Side-chain replacements in a minibinder against a bacterial DUF4258 domain-containing protein

Target sequence: MSIAPDFIRNGIEKQTYEISLHADDERIADGLTISELEFALSQGKILEQYPNDPRGESCLTVGFTHDGIPVHVVCGKSPSGHLILVTVYIPTMPK

Starting binder, 64 residues: GEEVSLAELSPEQARQLSDELEAIPAEELMRYLSADPDAPEAELDLGPDYYVIIGRGRVRLVRR

Folding the sequences together gives this model.
């Protein structure tokens, strides 16, 4: 199974998505507001699918802040069937 | 043209940008998003009012 782009977009639009404690700590450490994270996810692109993860299917996405800064998110499905954000990461700025 | 915030896009234009990004192979997109000064840049046409430059580790929205 793979995660469809519409699954992610719908989770954001309907506000049904969940954020793991780890991902929430990561976004705070990166200085990302919830609004910026949601913006990045709503126009994000799936870079890689992890359909065979023994803990459940997930995917790596990239989206962009209002200023065009890439935000990576690992997205999965929670036990309730909702989008869950597992990891949030902003890559290091170029030299 | 001047660089402007991505928040300026209408929902329709934001969807168009999303569709353009989906058309780029993941490996190619990651090269544009690398900070490598030797990596290429790409330009995406968003219609009469905007275009987007992808490169140098970010996306830039430019008003025509």
């Amino acid at each position: 199974m793979s995660i469809a782009p519409d699954f992610i977009r719908n989770g954001i639009e309907k506000q049904t998505y969940e954020i793991s404690l780890h991902a929430d700590d990561e976004r705070i450490a990166d200085g990302l507001t919830i609004s910026e994270l949601e913006f990045a996810l709503s126009q994000g692109k799936i870079l890689e699918q992890y359909p065979n993860d023994p803990r459940g299917e997930s995917c790596l996405t990239v989206g962009f802040t209002h200023d065009g800064i890439p935000v990576h998110v690992v997205c999965g499905k929670s036990p309730s069937g909702h989008l869950i954000l597992v990891t949030v990461y902003i890559p290091t700025m170029p030299k | 043209g001047e660089e402007v915030s991505l928040a300026e896009l209408s929902p329709e234009q934001a969807r168009q940008l999303s569709d353009e990004l989906e058309a780029i192979p993941a490996e190619e997109l990651m090269r544009y998003l690398s900070a490598d000064p030797d990596a290429p840049e790409a330009e995406l046409d968003l219609g009469p009012d905007y275009y987007v430059i992808i490169g140098r580790g970010r996306v830039r929205l430019v008003r025509r």

The site on the target combined hydrophobic residues (F39, L47, V62 and F64) with a loop carrying H66, D67 and G68, a second loop around K45, and a helix bearing D6 and R9. At the start, binder L6 lay against target F39 and H66, while binder L21, L33 and V59 surrounded target F64. All structures and binding effects described here came from computation rather than experiment.

The first variant changed the binder by L to Y at position 29, A to E at position 35 and R to E at position 58, and binding was predicted to weaken greatly. The original residues had contacted target K45, P94 and the backbone of D67, respectively. No reliable complex emerged, so the loss could not be traced to one replacement.

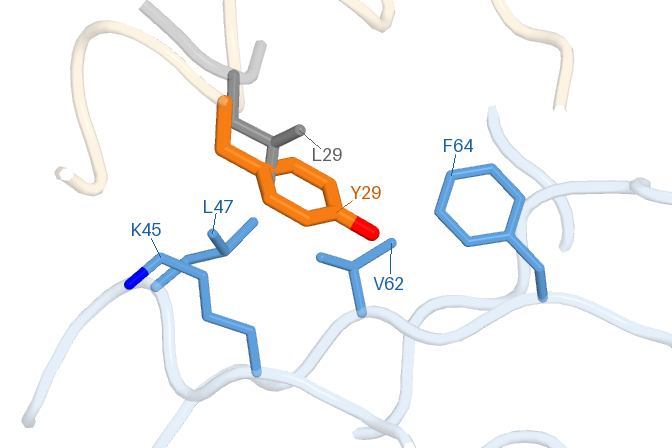
L to Y at position 29 near target K45, L47, V62 and F64, with the old side chain gray, the new one orange and target residues blue. Only one of the repeated predictions is pictured each time, with dashes for its possible hydrogen bonds; some don't hold up in repeat predictions, and the text doesn't count them.

With S to E at position 5 and I to Q at position 24, the binder was expected to fall far below the starting design. Binder Q24 kept the backbone hydrogen bond to target K45, but binder E5 came close to target D67. Repulsion between these two acidic side chains may have contributed.

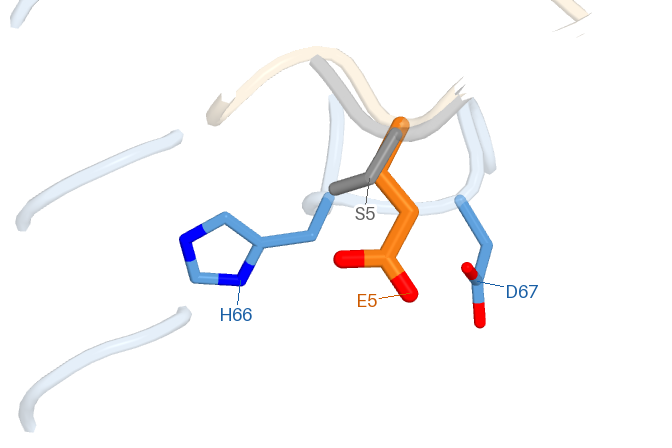
S to E at position 5 near target H66 and D67.

The computed effect of E to Q at position 22, L to R at position 29 and L to A at position 33 was strongly detrimental. The binder could not be placed with confidence. Plausibly, arginine was unwelcome beside the positive target K45, and alanine was too short to cover target F64.

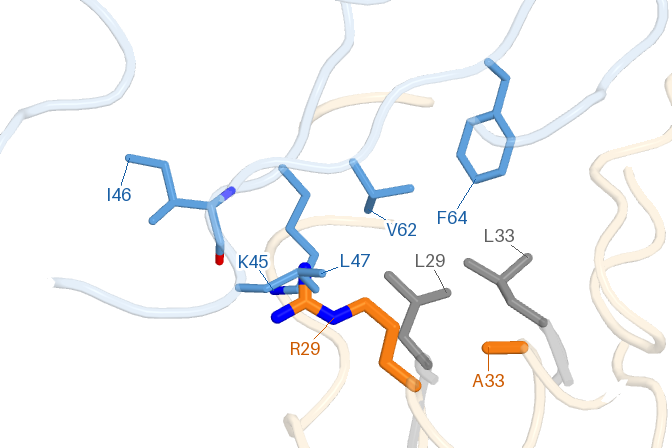
L to R at position 29 and L to A at position 33, laid onto the earlier pose near target K45, L47 and F64.

When L to I at position 6, E to A at position 22 and A to D at position 35 were introduced, predicted binding weakened. Binder I6 preserved the leucine's contacts. Binder A22 kept its backbone hydrogen bond to target K45 but lost the packing against it, and binder D35 only grazed target T92 and P94.

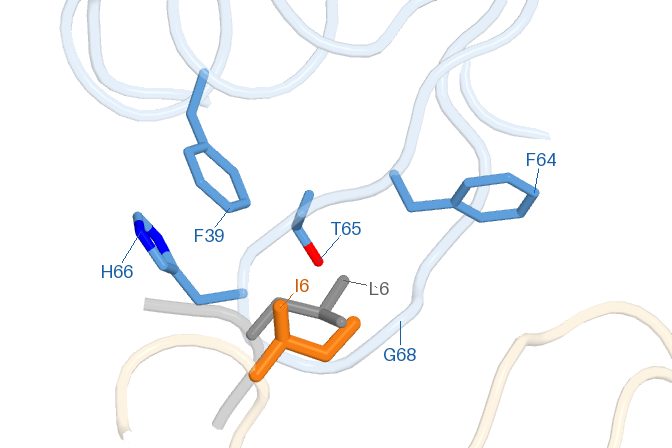
L to I at position 6 near target F39, F64 and H66.

A variant with A to Q at position 14 and A to D at position 35 was predicted to outbind the starting design, and became the best design so far. Binder Q14, in the first helix, just reached target F39, while position 35 lost its contact with target P94. These small changes did not readily explain the gain.

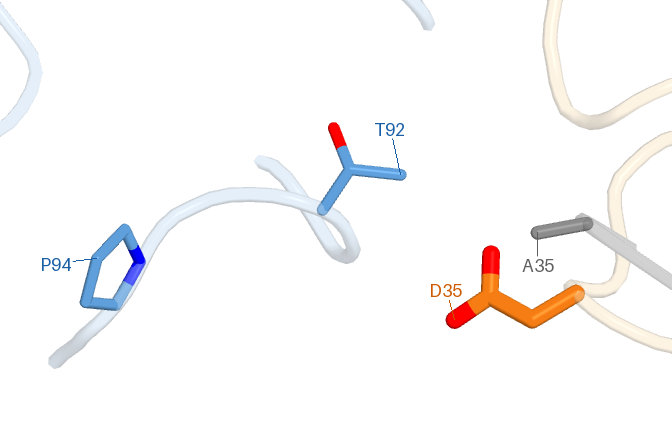
A to D at position 35 near target T92 and P94.

The modelled effect of adding L to A at position 29 and M to R at position 30 was beneficial, and both were carried forward. In the second helix, binder A29 still touched target K45, and binder R30 exchanged packing against target L47 for a salt bridge with target E48. Elsewhere, binder R15 gained a salt bridge with target D6 and contact with target R9, and binder L21 settled against target K45. The benefit may therefore have been spread across the interface.

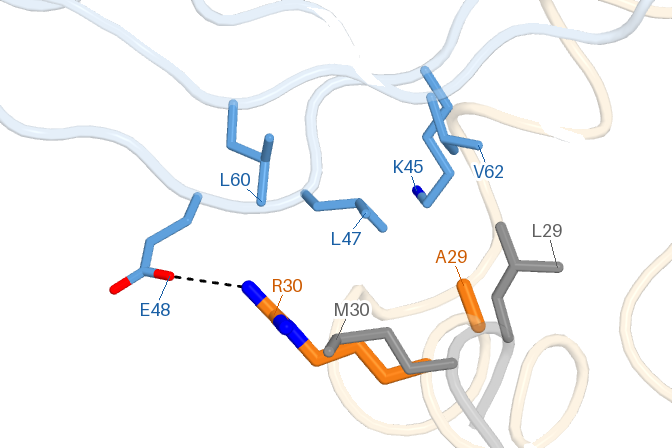
L to A at position 29 and M to R at position 30 near target K45, L47 and E48.

Introducing L to R at position 21 and V to Q at position 59 was predicted to weaken binding sharply. Both original side chains had rested on target F64, and the variant had no dependable bound arrangement. Polar groups were probably costly to bury on this hydrophobic surface.

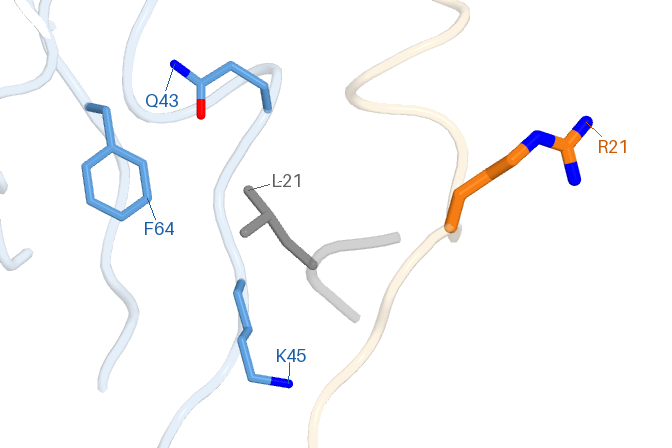
L to R at position 21, laid onto the earlier pose near target Q43, K45 and F64.

With L to W at position 6 and G to T at position 57, the binder was expected to trail the best design so far by a wide margin. Its placement became uncertain. Tryptophan may have crowded the space between target F39 and H66, or threonine may have strained the binder loop near target P70.

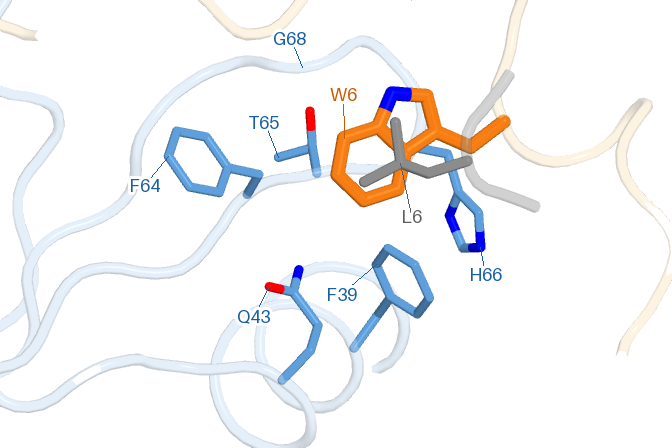
L to W at position 6 near target F39, F64 and H66.

The predicted effect of L to H at position 6 and D to W at position 35 was severely detrimental. No convincing complex formed. Histidine offered target F39 a more polar partner than leucine, and tryptophan added bulk by target P94, which binder D35 touched in the best design so far.

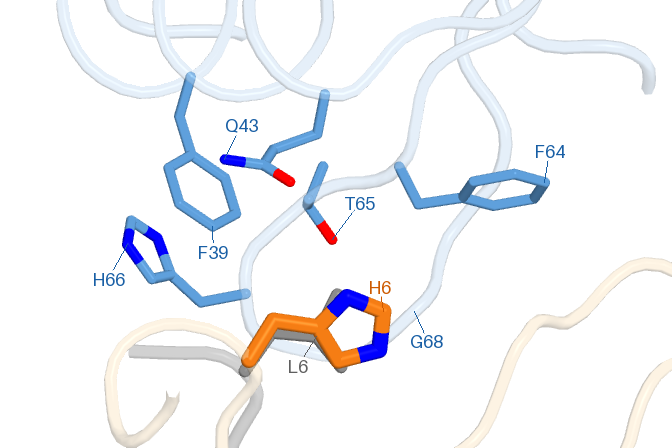
L to H at position 6 near target F39, F64 and H66.

When R to L at position 15, R to Y at position 56 and G to S at position 57 were introduced, computed binding weakened. Binder L15 could not form the salt bridge with target D6 and only brushed target R9. The two loop replacements supplied little contact in return.

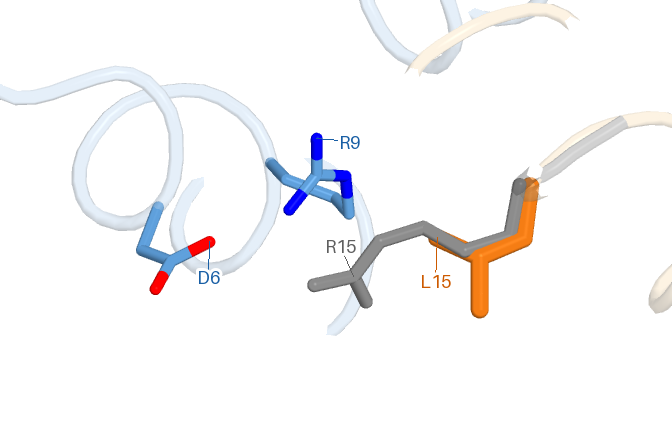
R to L at position 15 near target D6 and R9.

A binder carrying L to F at position 21 and E to K at position 22 was predicted to underperform the best design so far. Binder F21 touched more of the target, adding G44 and V62, and binder K22 bonded to the backbone of target S42. However, their predecessors' hydrogen bonds to target K45 and I46 disappeared, as did the contacts of binder R15. The new contacts apparently did not repay these losses.

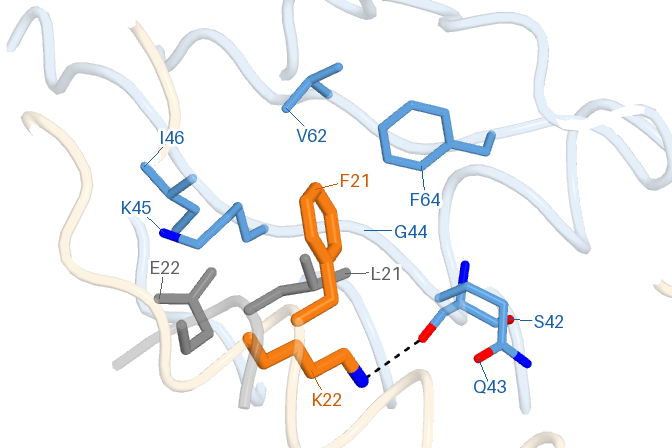
L to F at position 21 and E to K at position 22 near target S42, G44, K45 and F64.

The expected effect on affinity of A to S at position 7 and L to D at position 33 was a large loss. Binder A7 had touched target H66, and binder L33 had covered target V62 and F64. The variant's position was unresolved, but placing a charge on that nonpolar patch was a likely cause.

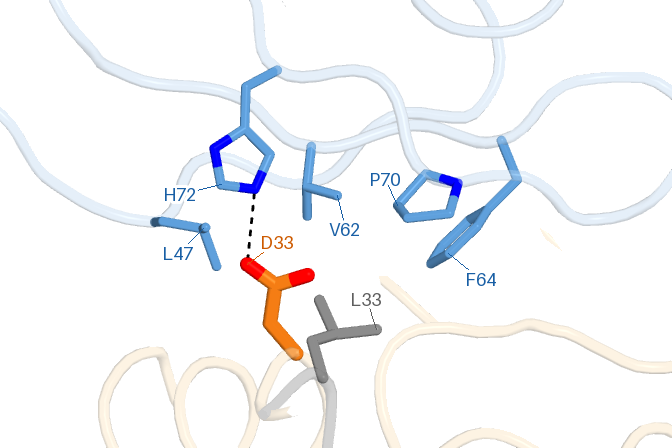
L to D at position 33 near target L47, V62 and F64.

Introducing S to K at position 18 and D to S at position 35 greatly weakened predicted binding. Binder S18 had hydrogen-bonded to target R9, whereas lysine set a positive charge beside it, and binder R15 lost its hold on target D6 and R9. Repulsion was a reasonable explanation, although position 35 also lost contact with target P94.

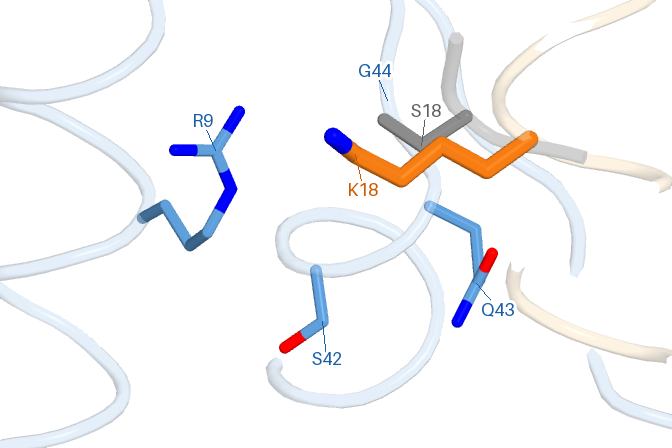
S to K at position 18 near target R9 and Q43.

With E to Y at position 22 and I to W at position 24, the binder was computed to bind far less well than the best design so far. Both positions had made backbone hydrogen bonds to target K45. Large rings may have disturbed that close approach, though there was no trustworthy structure to confirm it.

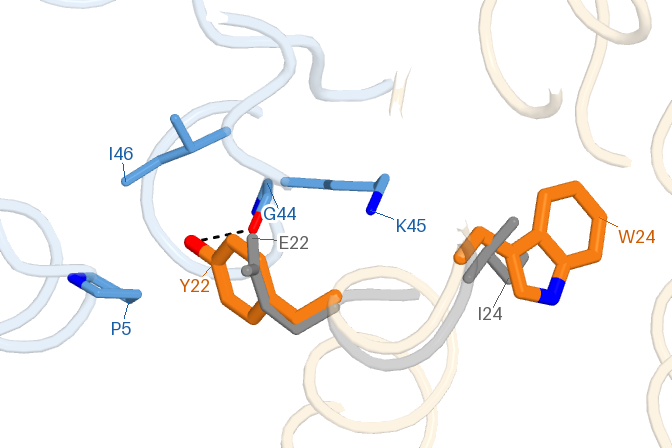
E to Y at position 22 and I to W at position 24 near target P5, K45 and I46.

The modelled effect of L to I at position 6 and I to M at position 24 was strongly detrimental. Both backbone hydrogen bonds survived, but position 6 lost target F39, and binder R15 lost target D6 and R9. Isoleucine had kept the F39 contact in an earlier variant, so its fit seemed to depend on the surrounding sequence.

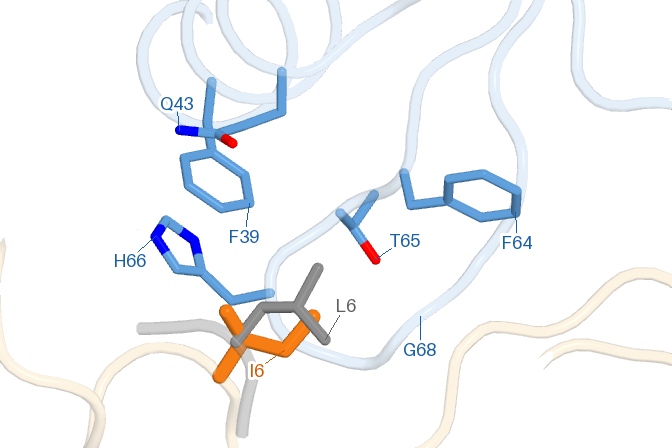
L to I at position 6 near target F39, Q43 and H66.

When L to A at position 21 and E to P at position 22 were introduced, predicted binding fell steeply. No bound orientation was well supported. Alanine probably left target F64 less covered, while proline, which lacks a backbone amide hydrogen, may have distorted the end of the first helix.

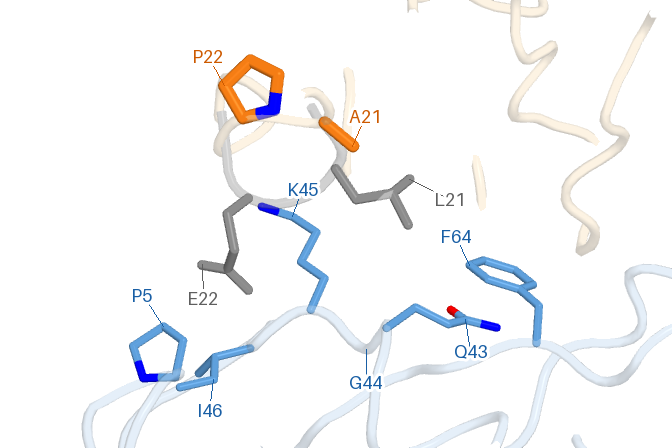
L to A at position 21 and E to P at position 22, laid onto the earlier pose near target P5, K45 and F64.

A variant with E to I at position 22, R to M at position 30 and I to M at position 54 was predicted to outbind the best design so far, and took its place. Binder I22 lay against target P5 and G44, giving up the glutamate's hydrogen bonds. Binder M30 returned to target L47, binder M54 lightly touched target F64, and binder S18 and L21 gained contacts with target Q43. The salt bridges to target E48 and D6 were lost, as was the contact of binder A29 with target K45, which suggested that better packing elsewhere could outweigh them.

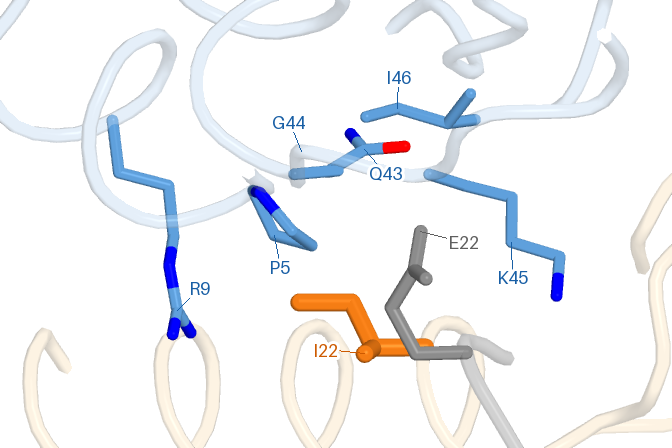
E to I at position 22 near target P5, G44 and K45.

The computed effect of L to Q at position 6 and M to Q at position 30 was highly detrimental. The variant could not be positioned reliably. Polar amides had replaced the nonpolar partners of target F39 and L47, probably loosening two parts of the interface at once.

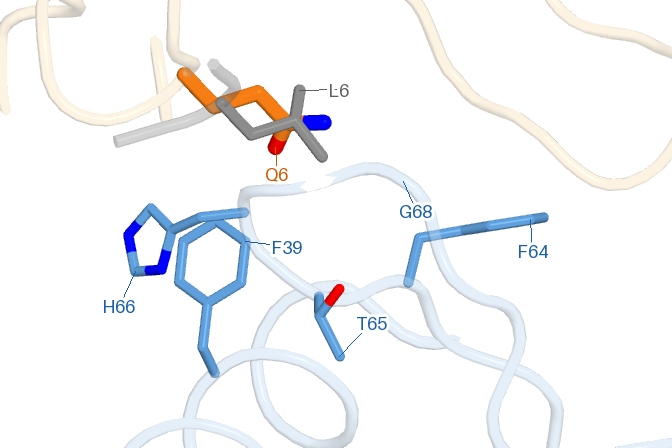
L to Q at position 6 near target F39, F64 and H66.

Introducing L to W at position 21, L to W at position 33 and V to L at position 59 was predicted to weaken binding greatly. All three positions had met target F64, and no credible complex remained. Enlarging them together probably overfilled the space around its ring.

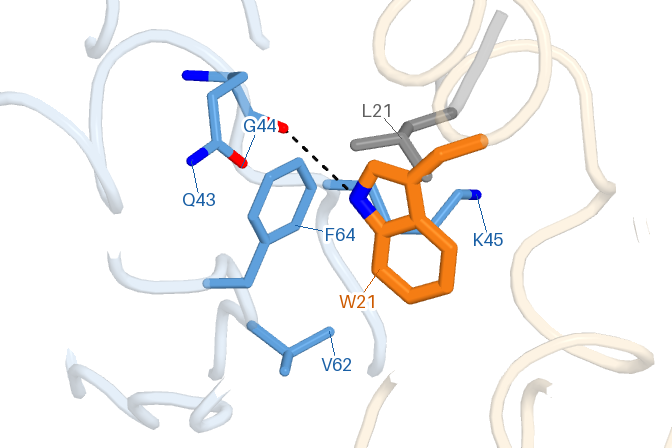
L to W at position 21 near target Q43, K45 and F64.

The best design overall carried A to Q at position 14, E to I at position 22, L to A at position 29, A to D at position 35 and I to M at position 54, with methionine restored at position 30. Its interface was modelled with confidence, and it was predicted to bind far better than the starting design.

Final binder: GEEVSLAELSPEQQRQLSDELIAIPAEEAMRYLSDDPDAPEAELDLGPDYYVIMGRGRVRLVRR

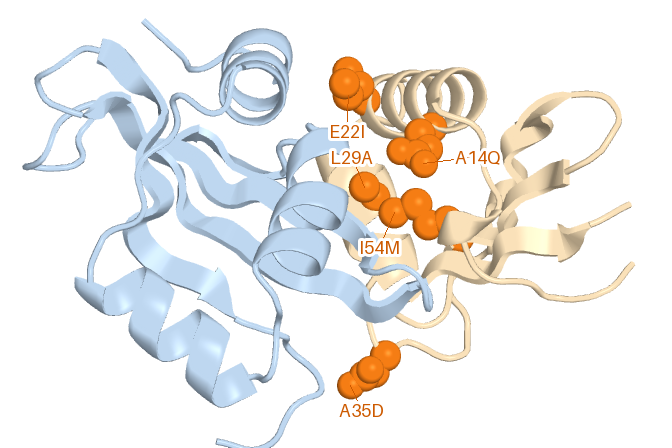
The final complex, with the target pale blue, the binder pale orange and side chains that differ from the start as orange spheres.

Because replacements always came in groups, preferences at single positions remained inferences. The predictions favored medium-sized aliphatic side chains at the center: binder L21, L33 and V59 around target F64, and binder L6 against target F39 and H66. Backbone hydrogen bonds tied binder L6 and V59 to target H66 and G68, and binder L21 and I24 to target K45. Around this core they favored nonpolar binder I22 by target P5 and G44, binder M30 on target L47, and a small residue at position 29. Target R9 was served by a hydrogen bond from binder S18 and a salt bridge from binder D19. The predictions disfavored polar, charged, much larger or much smaller side chains in the core, and new like charges beside target R9 or D67.